User: The target is an HTH crp-type domain-containing protein from Bacillota.

Target sequence: MDDKMHELEIRIQKLTQVHATDRVRQLISLLIKDIGEKTDASTIRIPCPLTTTDLARMAGTSRETVSHVLQKYKASGKLMIESKIITITDPAFFMR

Starting minibinder: DALSGAVGKIAGAVRASSGTREQLLQVGLNAIREFLAENGPDALSPSEARQAKKMVRVIVTAHLMNIALDQ

Advisor: All structures and binding outcomes here are computed predictions rather than measurements.

User: I'm curious whether M65H in the binder's third helix leaves the target bound more firmly.

Advisor: No, about as firmly, by prediction. Met65 rests against target Gln26 and Leu30, while histidine only grazes Gln26. A new salt bridge from binder Arg57 to target Asp34 may compensate. The starting sequence remains the working design.

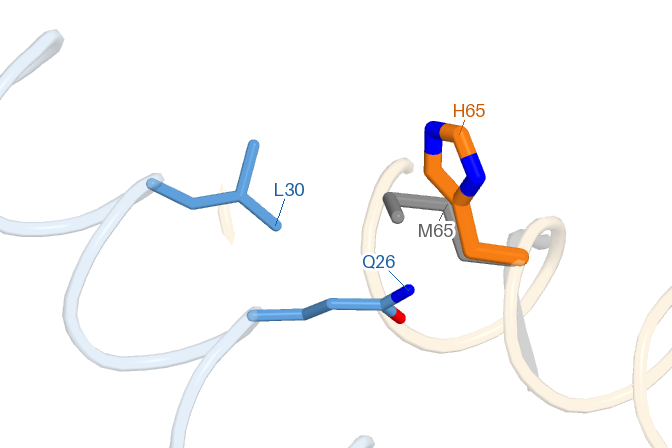
M65H near target Gln26 and Leu30, with the old side chain gray, the new one orange and target residues blue. Here and below, any dashes link polar atoms that lie close in one sampled model; the description keeps to bonds found in a majority of the models.

User: Will V58A let the binder engage the target more strongly?

Advisor: No, less strongly, the model suggests. Val58, in helix 3, sits against target Leu31 and Asp34. The variant cannot be placed reliably, so it is only an inference that alanine is too small. Valine stays.

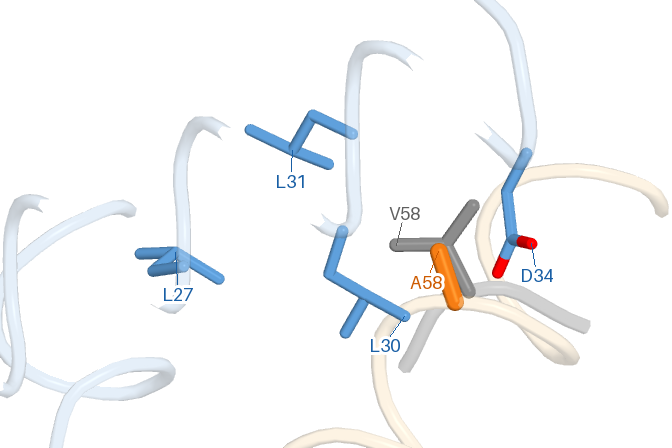
V58A with target Leu27, Leu30, Leu31 and Asp34.

User: State whether L69D is favourable or unfavourable for binding.

Advisor: Favourable, by a large predicted margin. Near the end of helix 3, Leu69 hardly reaches target His19, Arg23 and Gln26. Aspartate forms a salt bridge with Arg23, and its negative charge probably suits this polar patch better than a hydrocarbon does. L69D enters the working design.

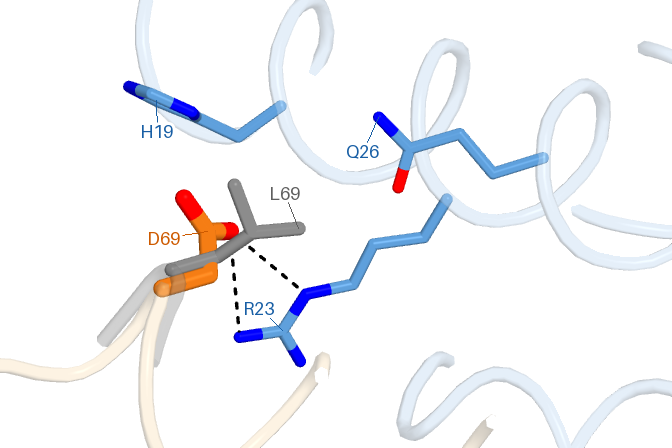
L69D with target His19, Arg23 and Gln26.

User: Does S4R leave the target bound more firmly than the working design does?

Advisor: No, less firmly in the prediction. Ser4, in helix 1, skims target Pro49, Thr51 and Asp54. Arginine leans on Thr51 without pairing with Asp34, so it may add bulk and charge for little return. Serine stays.

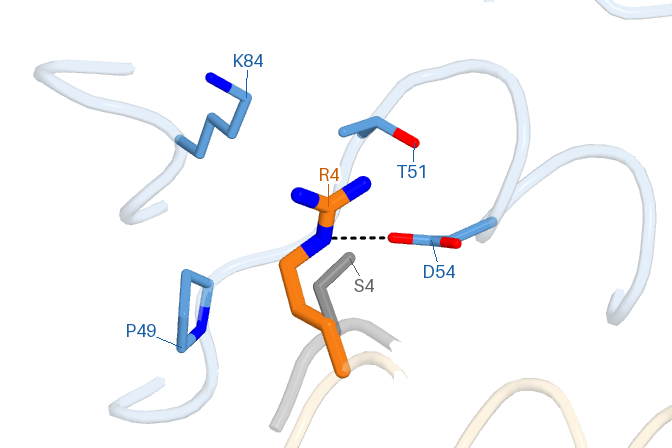
S4R with target Pro49, Thr51, Asp54 and Lys84.

User: Will N66H make the binder engage more strongly?

Advisor: No, predicted binding is far weaker. Asn66, in helix 3, makes a backbone hydrogen bond with target Arg23 and also bonds to the backbone of target Met58. Histidine still touches Arg23, but both bonds disappear, as does binder Asp69's salt bridge. The ring may fit poorly here, and asparagine stays.

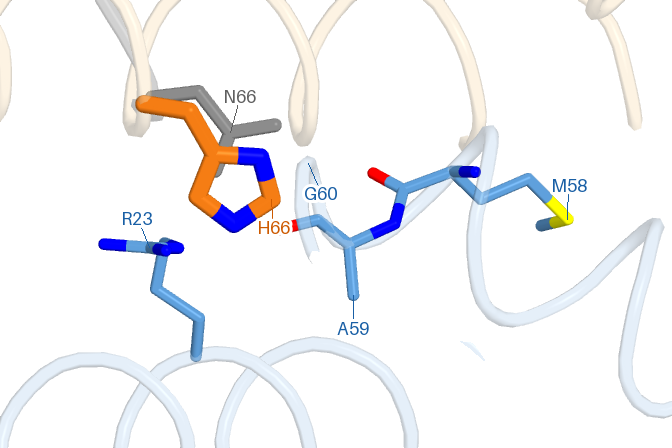
N66H with target Arg23, Met58, Ala59 and Gly60.

User: Is K54I favourable or unfavourable?

Advisor: Strongly unfavourable, as modelled. Lys54, in helix 3, lies against target Ile35. The variant has no dependable pose, so its contacts cannot explain the drop. Lysine stays.

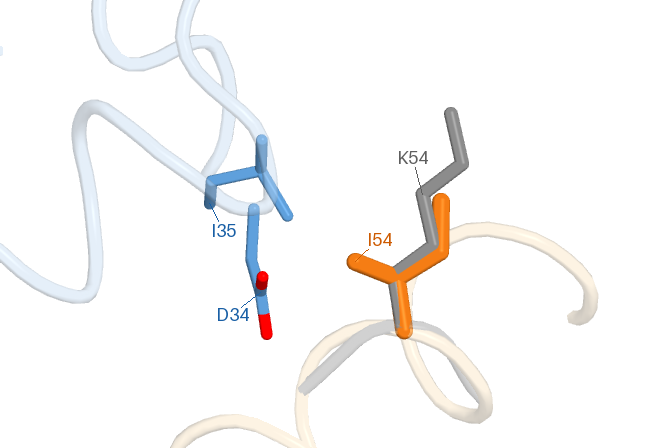
K54I laid onto the earlier design's pose, with target Asp34 and Ile35.

User: I'd like to know whether D69N holds the target more firmly.

Advisor: No, it is expected to hold less firmly. Asparagine is similar in size but uncharged, and the salt bridge to target Arg23 gives way to faint contact with Arg23 and Gln26. Binder Asn66 also loses its hold on that arginine. The charge seems to matter, and Asp69 stays.

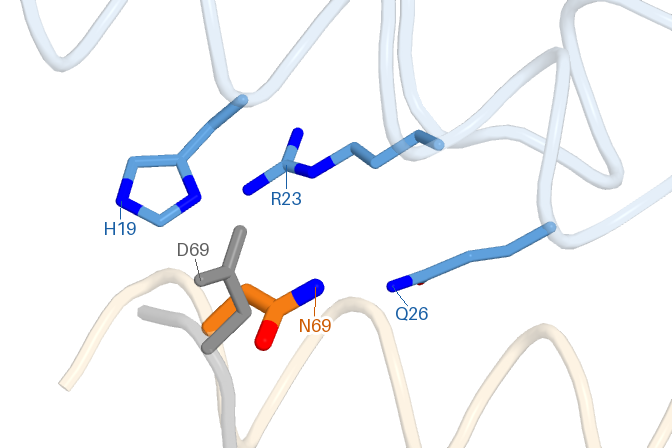
D69N with target His19, Arg23 and Gln26.

User: Will Q51I let the binder engage more strongly?

Advisor: Yes, far more strongly in the model. Gln51, in helix 3, only brushes target Ile35, Glu37 and Pro47. Isoleucine settles against the target loop at Pro47 and Cys48, plausibly improving nonpolar packing. Binder Met55 gains contact with target Ile35, while binder Met65 loses target Leu30. Q51I joins the working design.

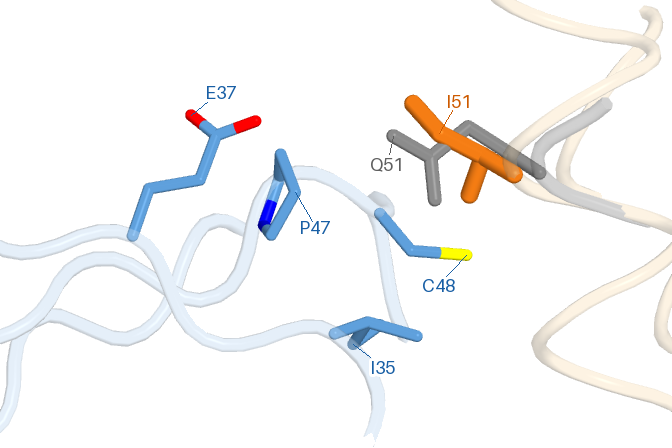
Q51I with target Ile35, Glu37, Pro47 and Cys48.

User: With binder Ile51 in place, state whether K54I is favourable or unfavourable.

Advisor: Again, it is predicted to be very unfavourable. Isoleucine keeps lysine's contact with target Ile35 and adds Asp34, but binder Ile51 loses target Pro47. Removing a positive charge beside the acidic Asp34 may also cost something, although Lys54 shows no salt bridge. Lysine stays.

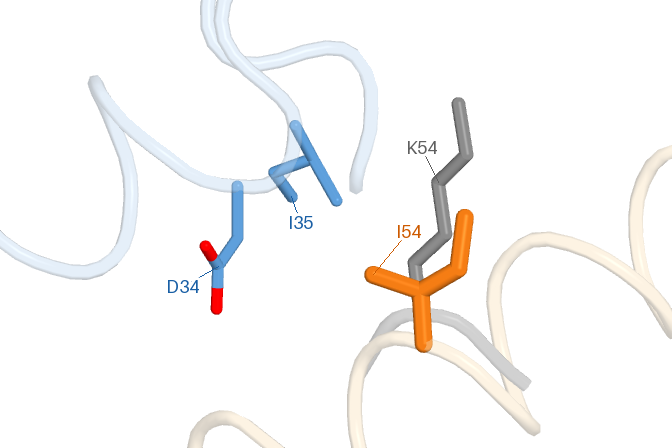
K54I with target Asp34 and Ile35.

User: Does L3P leave the target bound more firmly?

Advisor: No, about as firmly, as computed. Leu3, early in helix 1, touches target Cys48 and Pro49, whereas proline makes no lasting contact. Binder Val7 now meets target Leu50 and Asp54, perhaps offsetting the loss. Leucine stays.

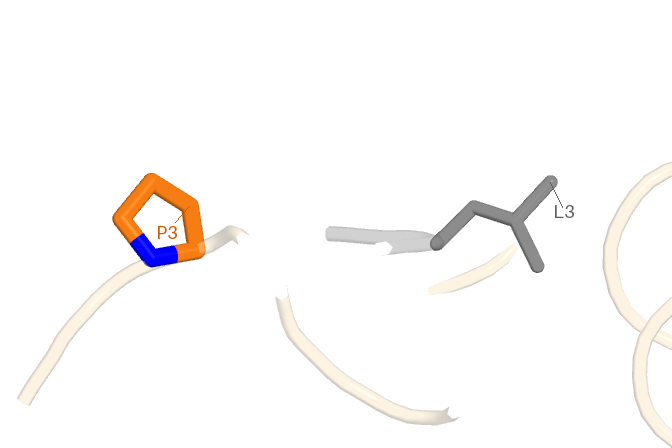
L3P, with the old binder laid onto the new pose.

User: Will V58W strengthen engagement?

Advisor: No, modelled binding is much weaker. Tryptophan reaches beyond valine's partners, target Leu31 and Asp34, to Leu8, Leu27, Leu30 and Met58, and hydrogen-bonds to Asp34. However, the binder sits differently, suggesting that the ring is too large for the original fit. Valine stays.

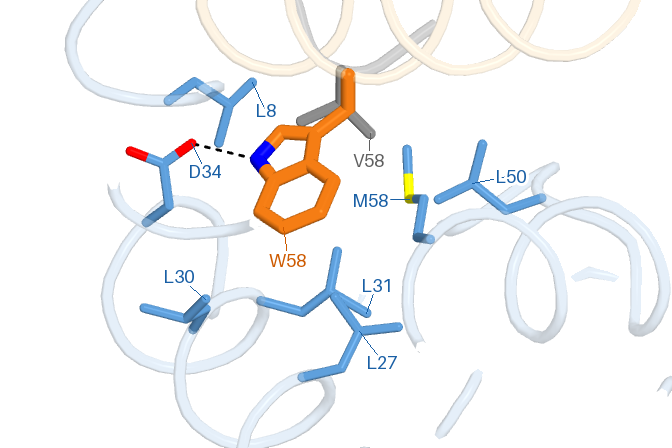
V58W, with the old binder laid onto the new pose and target residues including Leu27, Leu30, Leu31 and Asp34.

User: Is D69Y favourable or unfavourable?

Advisor: Unfavourable, by prediction. Tyrosine still lies against target Arg23 but cannot form the salt bridge, and binder Asn66 loses its contacts with that arginine. Added contact between binder Val58 and target Leu30 apparently falls short of compensating. Aspartate stays.

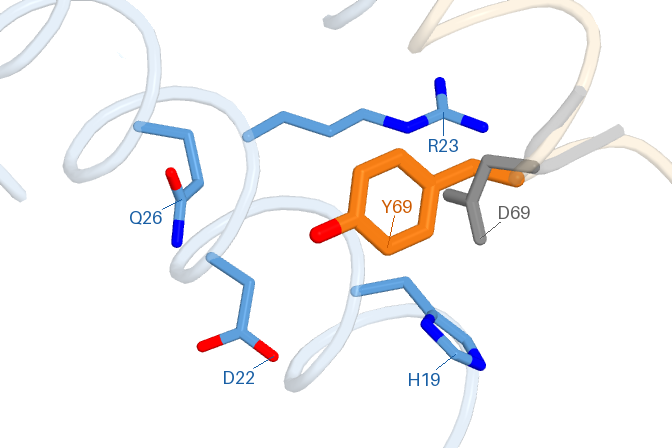
D69Y with target His19, Asp22, Arg23 and Gln26.

User: I'm curious whether A11I gives a firmer hold.

Advisor: Yes, the predicted hold is firmer. Ala11, in helix 1, touches only target Arg57, while isoleucine spans Asp54, Arg57 and Met58, probably filling spare room. Binder Arg15 also gains contact with target Arg57, including a hydrogen bond to its backbone, and binder Val58 reaches target Leu30. A11I joins the working design.

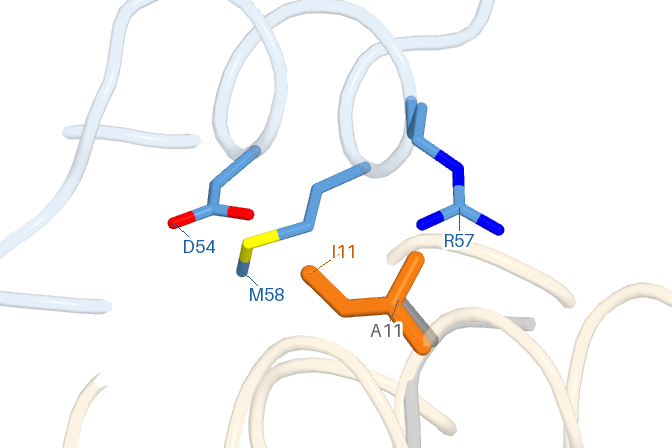
A11I with target Asp54, Arg57 and Met58.

User: Will N66I let the binder engage more strongly?

Advisor: No, about as strongly in the model. Isoleucine gives up target Arg23 and the hydrogen bond to Met58's backbone, nestling against target Ala59 and Gly60 instead. Binder Arg15 and Asp69 lose some packing, but Asp69's salt bridge survives, which may be why isoleucine is tolerated where histidine is not. Asparagine stays.

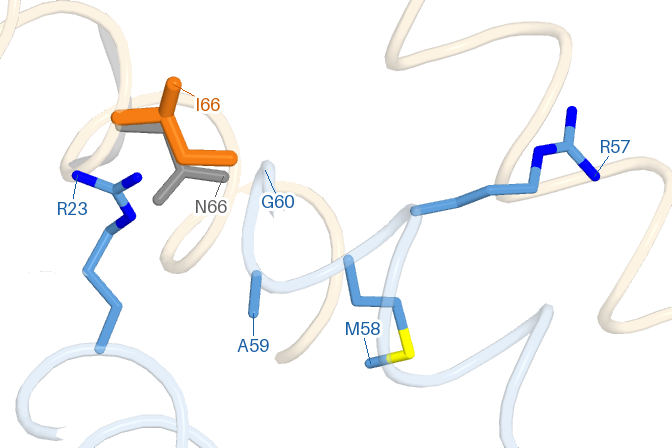
N66I with target Arg23, Met58, Ala59 and Gly60.

User: State whether E48D is favourable or unfavourable.

Advisor: Neither; the prediction looks neutral. At this helix 3 position, neither acid keeps steady contact with the target, so shortening the side chain probably changes little. Glutamate stays.

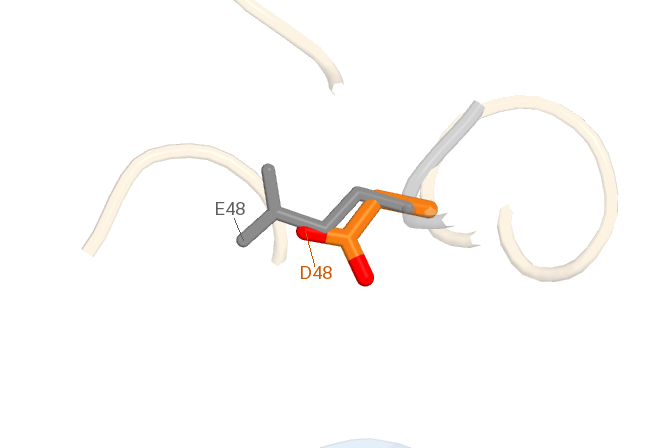
E48D, with no target residue close enough to be drawn.

User: Does R15W leave the target bound more firmly?

Advisor: No, less firmly, as modelled. Arg15, in helix 1, hydrogen-bonds to the backbone of target Arg57 despite their like charges. Tryptophan covers target Arg57 and Met58 but lacks that bond, a possible cause of the decline. Binder Ala62 also replaces Ile59 against target Met58, and binder Asn66 loses target Arg23. Arginine stays.

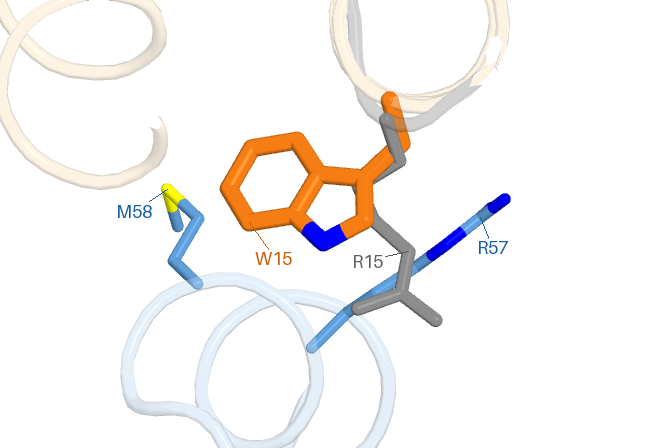
R15W with target Arg57 and Met58.

User: Will I51K make engagement stronger?

Advisor: No, predicted strength is about the same. Isoleucine contacts target Pro47 and Cys48, and lysine contacts Ile35 and Pro47. Lysine's long carbon chain may supply comparable packing despite its charged tip. Isoleucine stays.

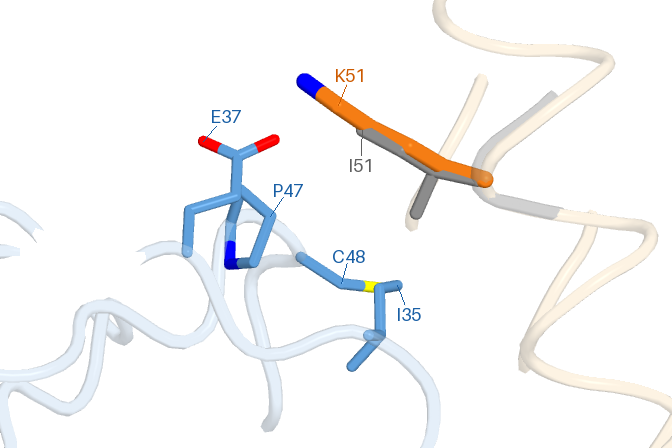
I51K with target Ile35, Glu37, Pro47 and Cys48.

User: Is I11V favourable or unfavourable?

Advisor: Neither; it is computed to be roughly neutral. Valine keeps target Arg57 and Met58 but loses Asp54, and binder Val58 loses target Leu30. The smaller branched side chain appears sufficient, though the working design keeps Ile11.

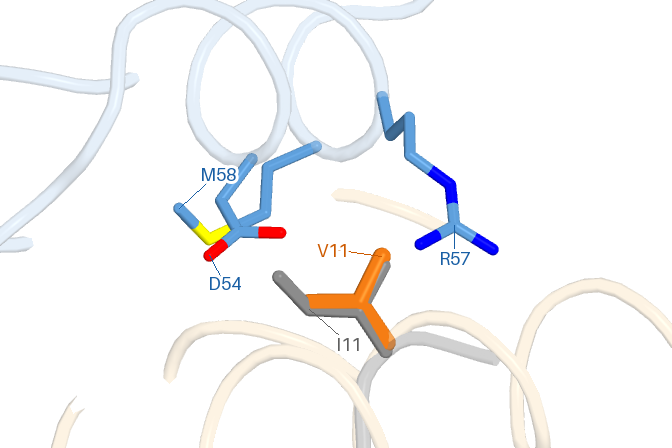
I11V with target Asp54, Arg57 and Met58.

User: Which design ranks best overall?

Advisor: The one carrying A11I+Q51I+L69D. It is predicted to bind far better than the start, with a confidently modelled interface.

Its sequence: DALSGAVGKIIGAVRASSGTREQLLQVGLNAIREFLAENGPDALSPSEARIAKKMVRVIVTAHLMNIADDQ

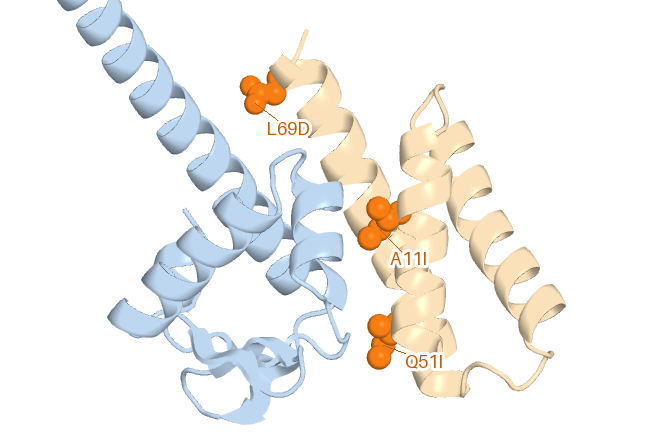
The final complex, with the target pale blue, the binder pale orange and side chains that differ from the start as orange spheres.

User: What does this target want from a binder?

Advisor: The predictions favour a nonpolar centre on helix 3, where binder Met55, Val58, Ile59 and Thr61 cover target Leu30, Leu31, Ile35 and Met58. Valine suits binder position 58 better than alanine or tryptophan. They also favour isoleucine or lysine at binder position 51, against target Pro47, and isoleucine or valine at position 11, against target Arg57 and Met58.

Around that centre, they favour aspartate at binder position 69, joining Asp70 in pairing with target Arg23, and keeping binder Lys54 and Arg15. Binder position 66 accepts asparagine or isoleucine, while positions 3, 48 and 65 tolerate the substitutions tried.

On the binder, the predictions argue against an uncharged residue at 69, isoleucine at 54, histidine at 66, arginine at 4, alanine at 58, and tryptophan at 15 or 58, even where the new side chain touches more of the target.